The surface covered by the starting nanobody was a patch of helix, an adjoining strand and a short loop on a YajG family lipoprotein from an unclassified Marinomonas. The target sequence may represent only one domain of that protein.

Target: MYANNDVAASVKESVLKGLRDLGFTPDQGVMPAADLQIEITKMSYTTKVEALKTIATLDFELKTTLAAKGQTYKANYGSQKVREYGTMPYQQAIEDDMNDLASQTVNRLLSDPNIITLLK

Starting nanobody: QVQLVESGGGLVQAGGSLRLSCTASGRTLSEFNMAWFRQAPGKEREFLATVFSYDGSTYYMDSVKGRFTISRDKGKNTVYLQMDSLKPEDTAVYYCTAADVDPPGKIYWGQGTQVTVSS

Co-folded model of the target and the binder:
């Protein structure tokens, strides 16, 4: 529960930072020119333990709804990573891999041609 | 710098098919998410379809889903739009676009190719 809320805030900040870096003015909360809504639709970590290793599959998905220029655009962005850990994976290594996966997914949103065109 | 050149447009009867091509020069397709847009006279530019560089996945607007197919040939540095079951409402200038993947933000446009669908 609270981990999902923490990740949602981090994703929002990553998107806002990415938009600022691209030269866009993020929503200020008052009659915005564009309305971009983001939902984390998958964030999962599953494991399979084998003799001397743990194999983990990490999944991260976002659903976006962008209302801009009289149009509504809905899209999904997802990333998956399969990692091998030693027999005892550190919590920090798992968190680092999930953060990297979320960052990759955010970058796919920021490089979507229709997102760029609608926000331009 | 990248330049995009569309080709394959023309006149076709309703129910027919066309394949549009967009050849990139200067940079490779792997550097971009590629998309097709169109603009009919007196209308706003309309997004149609994207193919994403990272996994080759595709996205289509409902108005063309099932009739249009975006694809690419990395060896020819070319993205395609196969258009089937064409309708007079598909009459427009069709534009190819390339959006930088890393860093994101820059988008490049072709000059467009005319497609006219007659009844």
């Amino acid at each position: 529960m609270y981990a999902n809320n923490d990740v949602a805030a981090s994703v929002k900040e990553s998107v806002l930072k990415g938009l600022r870096d691209l030269g866009f003015t993020p929503d200020q909360g008052v009659m915005p020119a564009a309305d971009l809504q983001i939902e984390i639709t998958k964030m999962s970590y599953t494991t399979k333990v084998e003799a001397l290793k743990t194999i983990a599959t990490l999944d991260f998905e976002l659903k976006t709804t962008l209302a801009a220029k009289g149009q509504t655009y809905k899209a999904n962005y997802g990333s998956q990573k399969v990692r091998e850990y030693g027999t005892m994976p550190y919590q920090q290594a798992i968190e680092d891999d999930m953060n990297d996966l979320a960052s990759q997914t955010v970058n796919r949103l920021l490089s979507d041609p229709n997102i760029i065109t609608l926000l331009k | 710098q990248v330049q995009l050149v569309e080709s394959g447009g023309g006149l076709v009867q309703a129910g027919g098919s066309l394949r549009l091509s967009c050849t990139a020069s200067g940079r490779t397709l792997s550097e971009f998410n590629m998309a097709w847009f169109r603009q009919a006279p007196g209308k706003e530019r309309e997004f149609l379809a994207t193919v994403f560089s990272y996994d080759g996945s595709t996205y289509y607007m409902d108005s063309v889903k099932g009739r249009f197919t975006i694809s690419r040939d990395k060896g020819k540095n070319t993205v395609y739009l196969q258009m089937d079951s064409l309708k007079p409402e598909d009459t427009a200038v069709y534009y190819c676009t390339a959006a930088d993947v890393d860093p994101p933000g820059k988008i490049y446009w072709g000059q467009g190719t005319q497609v006219t669908v007659s009844s």

All structures were modelled, and each mutation's effect came from comparing predicted interfaces, with nothing measured. Numbering runs sequentially along each chain, not by an antibody scheme.

Target P113 lay in the middle of the patch, against binder N33, A35, T50, A99 and I107. CDR2 and nearby framework residues covered the strand around target Y73, while CDR3 lay along the helical surface around target N107, S111 and I116. The starting design served as the current lead when the trials began.

Trial 1 was A35L, in CDR1, and according to the prediction it made the binder far worse at holding the target. Binder A35 had packed against target P113, whereas the leucine variant could not be placed on the target with confidence. Alanine offers only a methyl group, and the larger side chain probably had no room so close to the proline ring.

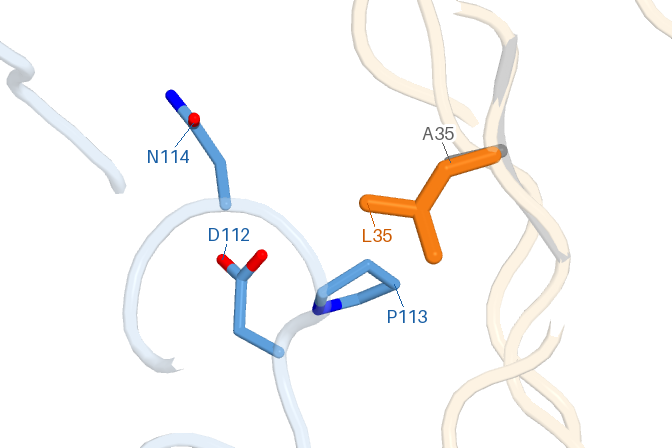
A35L overlaid on the earlier pose near target D112, P113 and N114, with the old side chain gray, the new one orange and target residues blue. These views use one predicted model apiece and draw its polar contacts as dashes; the text goes by what most predictions agree on, which may be fewer bonds.

Trial 2 tested T50K in CDR2, and honestly, the mutant looked like a large step backward in the model. Binder T50 had also rested on target P113, and with lysine no reliable complex emerged. A long, charged side chain was plausibly hard to bury where a compact threonine had fitted.

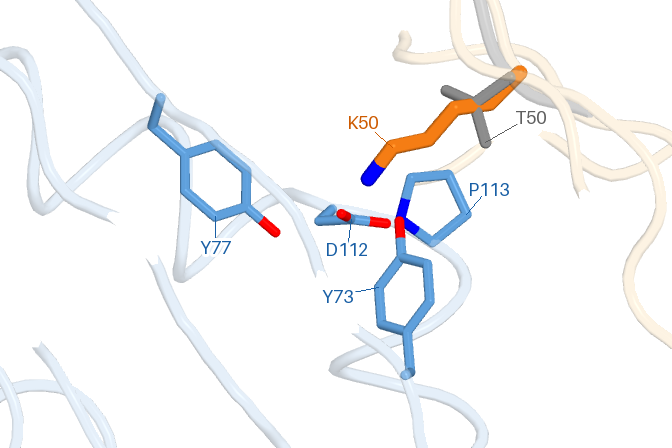
T50K overlaid on the earlier pose, with target Y73, Y77, D112 and P113.

Trial 3 introduced V101Q in CDR3, and against the current lead the variant lost on predicted affinity. Both residues hydrogen-bonded to target N107 through their backbone, so the contacts did not explain the loss. A branched, nonpolar side chain may have supported the loop better than flexible, polar glutamine.

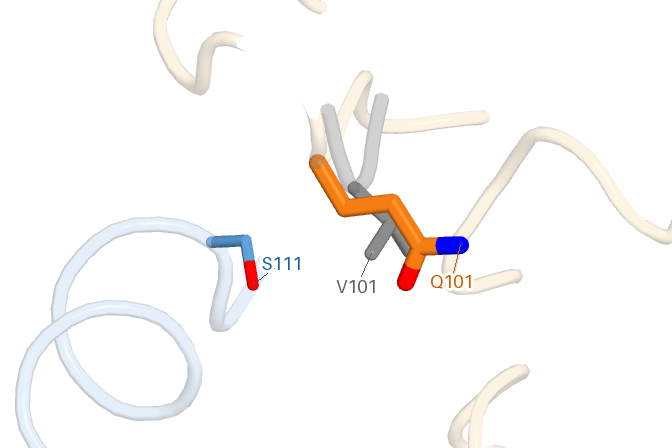
V101Q beside target S111.

In trial 4, P104K in CDR3 was predicted to make the binder much worse at holding the target. Binder P104 had lain against target L110 and S111, but the lysine variant had no dependable binding position. Proline restricts the backbone, so the mutation may have loosened the loop as well as bringing a charge up to a leucine.

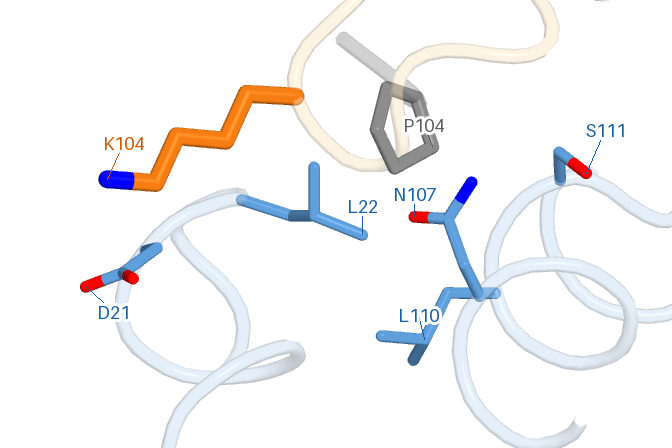
P104K overlaid on the earlier pose, with target D21, L22, N107, L110 and S111.

Trial 5 made D100A in CDR3, and the modelled mutant looked like a wash. Aspartate and alanine alike only grazed target S111. Removing the negative charge apparently cost little because it had no real partner across the interface. The starting design stayed in place.

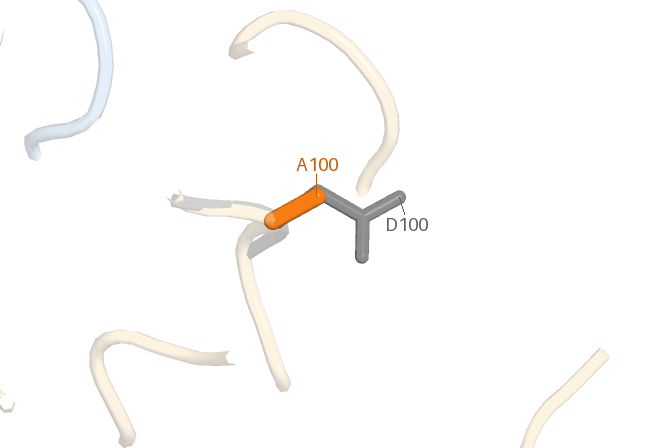
D100A, with no target residue near enough to be drawn.

Trial 6 was V101I, which tied with the current lead on predicted affinity and was not kept. The backbone hydrogen bond to target N107 survived, and the extra carbon found no new contact. Isoleucine shares valine's branched, nonpolar character, which might be why it was tolerated where glutamine had been costly.

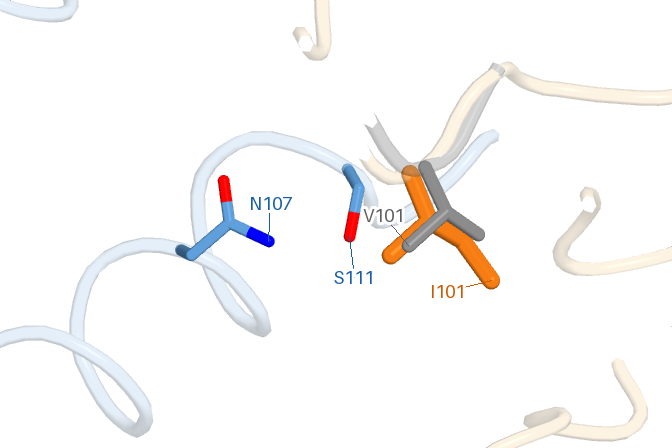
V101I near target N107 and S111.

In trial 7, G105Y in CDR3 left the binder far worse at holding the target, according to the prediction. Binder G105 had only brushed target L22 and I116, and the tyrosine variant yielded no trustworthy complex. Glycine allows unusual backbone angles, but such slight contacts could not show whether the trouble lay in the loop's shape or the new ring's fit.

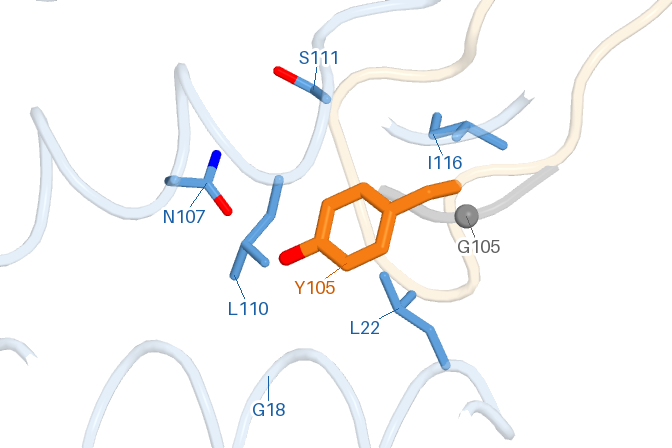
G105Y overlaid on the earlier pose, with target G18, L22, N107, L110, S111 and I116.

Trial 8 tried A35P, and the mutant looked like a major setback in the prediction. Alanine's packing on target P113 gave way to an uncertain placement of the whole binder. Proline lacks a backbone NH and may have disturbed the binder's strand here. With leucine also disfavored, the position seemed to need a small, ordinary side chain.

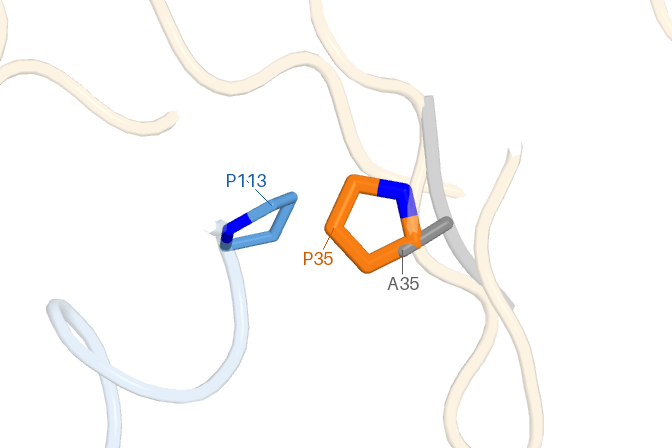
A35P overlaid on the earlier pose next to target P113.

Trial 9 was T50I, and against the current lead it lost heavily on predicted affinity. Threonine had packed on target P113, while isoleucine, like lysine, left the model unsure where the binder sat. Charge alone therefore could not account for both results. Each replacement was larger and lacked threonine's hydroxyl, and either difference could have mattered.

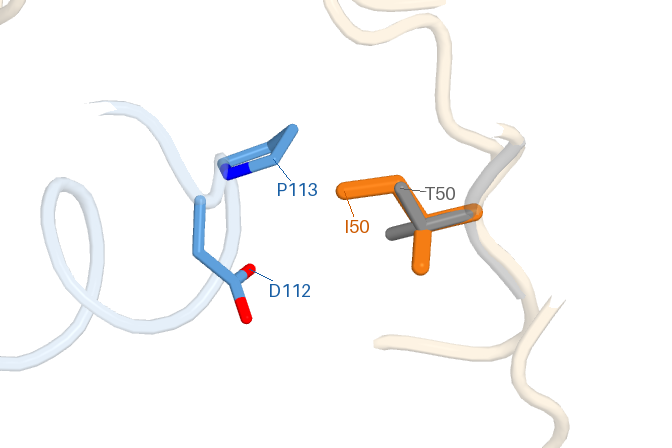
T50I overlaid on the earlier pose, with target D112 and P113.

In trial 10, P104T was predicted to weaken the binder's hold on the target sharply. Proline's contacts with target L110 and S111 were replaced by no credible arrangement. Since small, neutral threonine fared as poorly as lysine, the likelier common cause was loss of the proline ring and the turn it imposed on CDR3.

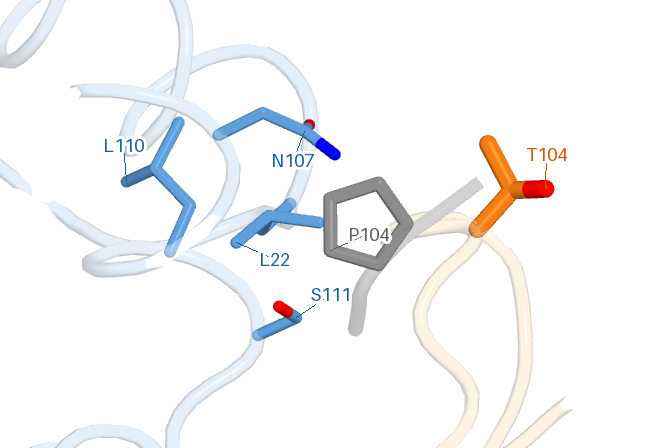
P104T overlaid on the earlier pose, with target L22, N107, L110 and S111.

Trial 11 tested Y59R in CDR2, and honestly, the mutant looked like an improvement in the model. Binder Y59 had packed on target Y73 and hydrogen-bonded to the backbone of K74. Arginine packed on target Y73 and A75, hydrogen-bonded to Y73 and the backbone of N76, and formed a salt bridge with D112.

The gain probably came from arginine's reach and chemistry. Its aliphatic stem could lie along the strand while its positive tip met the acidic loop residue, something tyrosine could not offer. The Y59R design became the current lead.

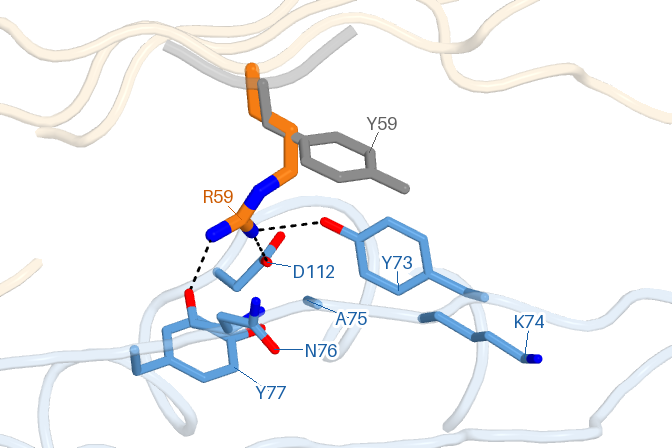
Y59R among target Y73, K74, A75, N76, Y77 and D112.

Trial 12 added Y54G in CDR2, and the variant tied with the current lead on predicted affinity. Binder Y54 had packed on target R108, whereas glycine made no lasting contact. Binder S57 picked up a hydrogen bond to R108, and binder F52 lost its packing on target D112. These changes may have roughly cancelled, and the tyrosine was retained.

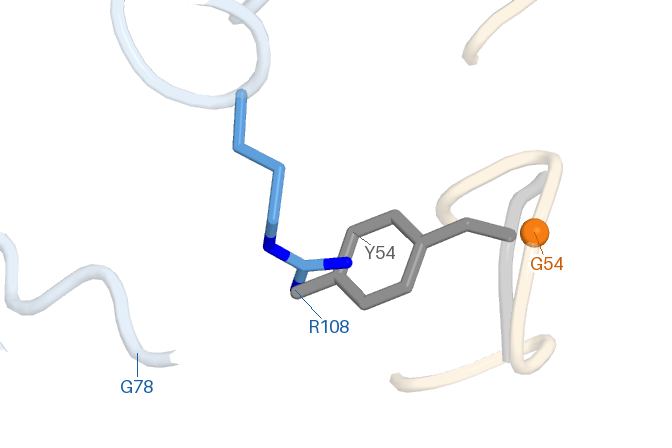
Y54G near target G78 and R108.

In trial 13, G105Q made the binder much worse at holding the target, according to the prediction. In the current lead, binder G105 formed a backbone hydrogen bond to target K120; with glutamine, the complex could not be modelled reliably. A flexible polar side chain may have sacrificed glycine's backbone freedom without suiting the nearby target leucines and isoleucine.

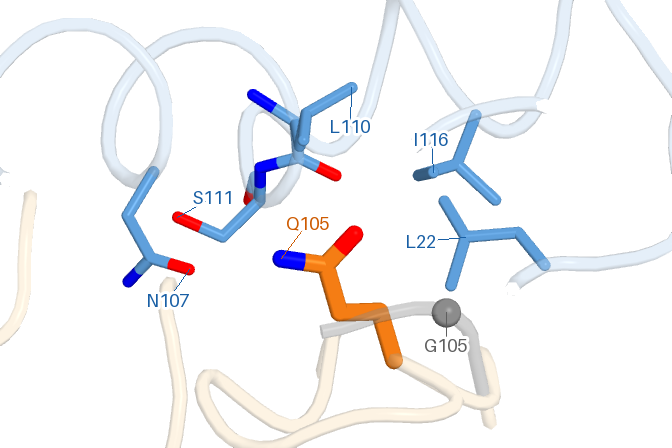
G105Q overlaid on the earlier pose, with target L22, N107, L110, S111 and I116.

Trial 14 was D100E, and the mutant looked like neither a gain nor a loss in the model. Glutamate, like aspartate, did no more than skim target S111. Neither removing nor extending the acid had mattered much, which suggested a peripheral position. The mutation was not carried forward.

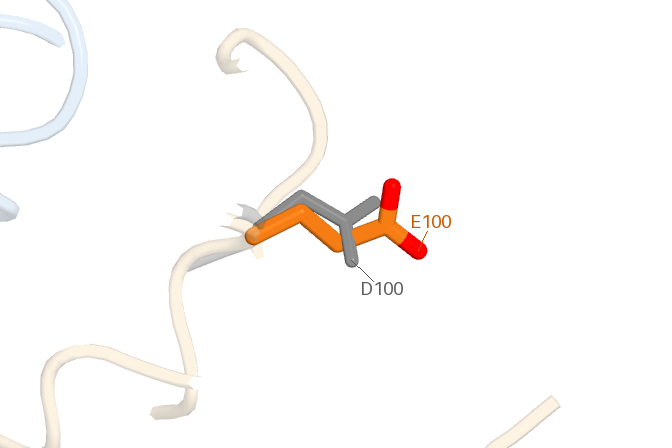
D100E, with no target residue within drawing distance.

Trial 15 tested G105L, which lost to the current lead by a wide margin on predicted affinity. Glycine's backbone had bonded to target K120, but the leucine variant settled into no convincing position. Nonpolar character alone was evidently not enough to pay for replacing this glycine.

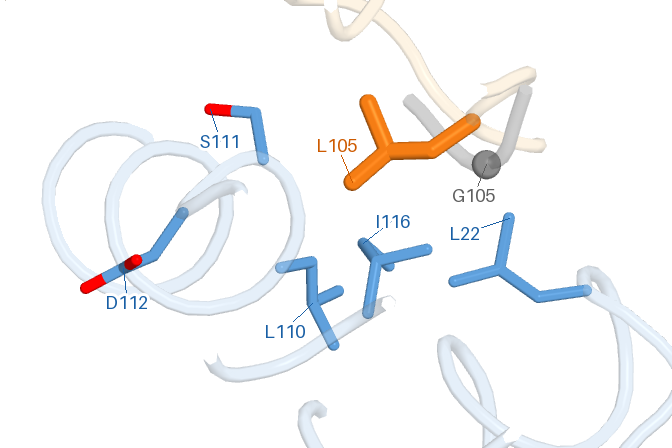
G105L overlaid on the earlier pose, with target L22, L110, S111, D112 and I116.

In trial 16, G105W was predicted to make the binder better at holding the target. In place of glycine's backbone bond to target K120, tryptophan packed against target G18, D21, L22, N107, L110, S111 and I116, and hydrogen-bonded to N107. Binder P104 lost its contacts with target L110 and S111, binder P103 came to rest on target D21, and binder R59 gained a hydrogen bond to target Y77.

The indole appeared to fill a largely nonpolar hollow between helices. Bulk alone, then, had not been the problem with tyrosine, glutamine or leucine. More likely, a side chain had to match this hollow closely to repay the change in the loop. The design carrying Y59R and G105W became the current lead.

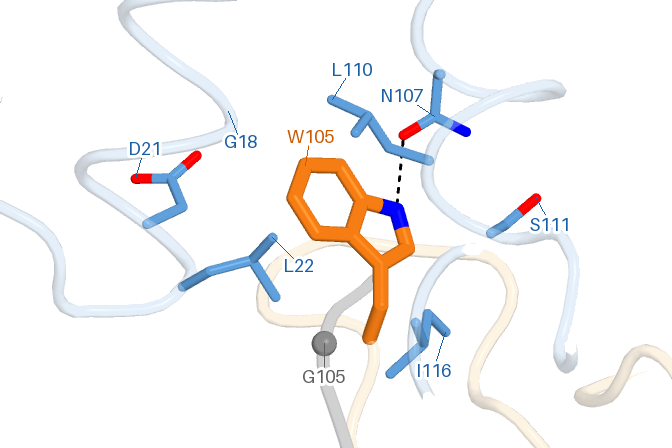
G105W among target G18, D21, L22, N107, L110, S111 and I116.

Trial 17 made W105Y, and the modelled mutant looked like a large step backward. Tryptophan's broad packing and its hydrogen bond to target N107 gave way to an unresolved binding position, echoing trial 7. Tyrosine has a narrower ring and places its polar group differently, so it probably could not reproduce the indole's fit.

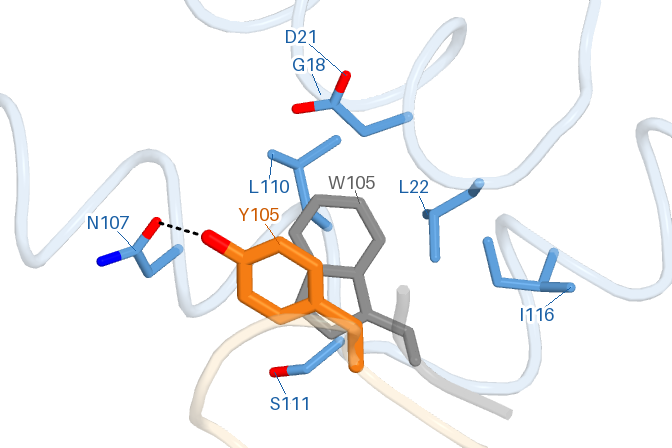
W105Y with target G18, D21, L22, N107, L110, S111 and I116.

Trial 18 was P103L in CDR3, and against the current lead it lost badly on predicted affinity. Binder P103 had packed on target D21, while leucine kept no stable contact. Binder W105 gained packing on target L19 and L119 and a backbone hydrogen bond to K120. Across the interface, however, binder F47 and R59 lost their packing on target Y73, and R59 lost its bond to Y77. Losing the proline may have reshaped CDR3 and shifted the binder away from the strand.

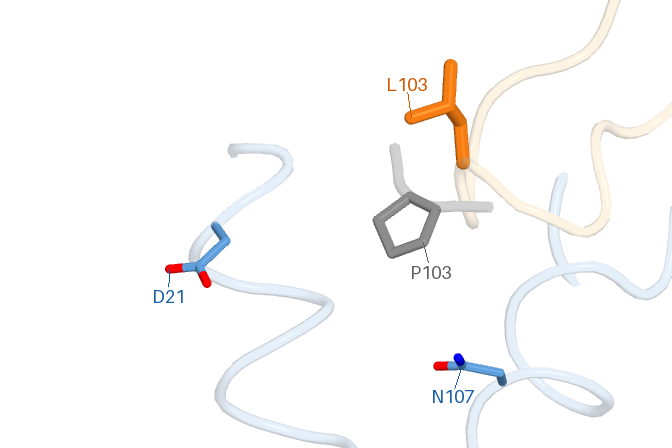
P103L near target D21 and N107.

The best design overall was the one from trial 16, carrying Y59R and G105W. It was predicted to bind far better than the start, with a confidently modelled interface.

Final design: QVQLVESGGGLVQAGGSLRLSCTASGRTLSEFNMAWFRQAPGKEREFLATVFSYDGSTRYMDSVKGRFTISRDKGKNTVYLQMDSLKPEDTAVYYCTAADVDPPWKIYWGQGTQVTVSS

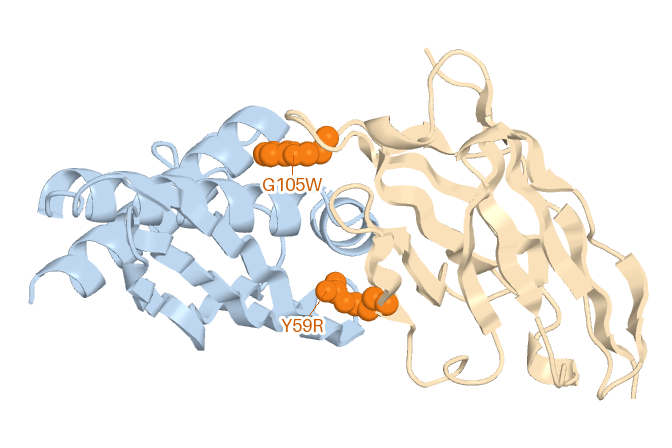
The whole final complex, with the target pale blue, the binder pale orange and the side chains of Y59R and G105W as orange spheres.

Taken together, the predictions favored a close fit around target P113 with an anchor on either side. On the strand side, they favored arginine at binder position 59, lying along target Y73, A75 and Y77 and pairing with D112. On the helical side, they favored tryptophan at 105, packed among target L22, L110 and I116 and hydrogen-bonded to N107. Binder N33, bonded to target S111, and the nonpolar contacts of F37, F47, F52, M61, A99 and I107 completed the core, though these were never varied.

The predictions also favored keeping binder A35 and T50 compact, the prolines at 103 and 104 intact, and a branched, nonpolar residue at 101. Positions 54 and 100 tolerated the changes tried but gained nothing. What they disfavored was added bulk near target P113, glutamine at 101, loss of either CDR3 proline, and tyrosine, leucine or glutamine in the place that suited tryptophan.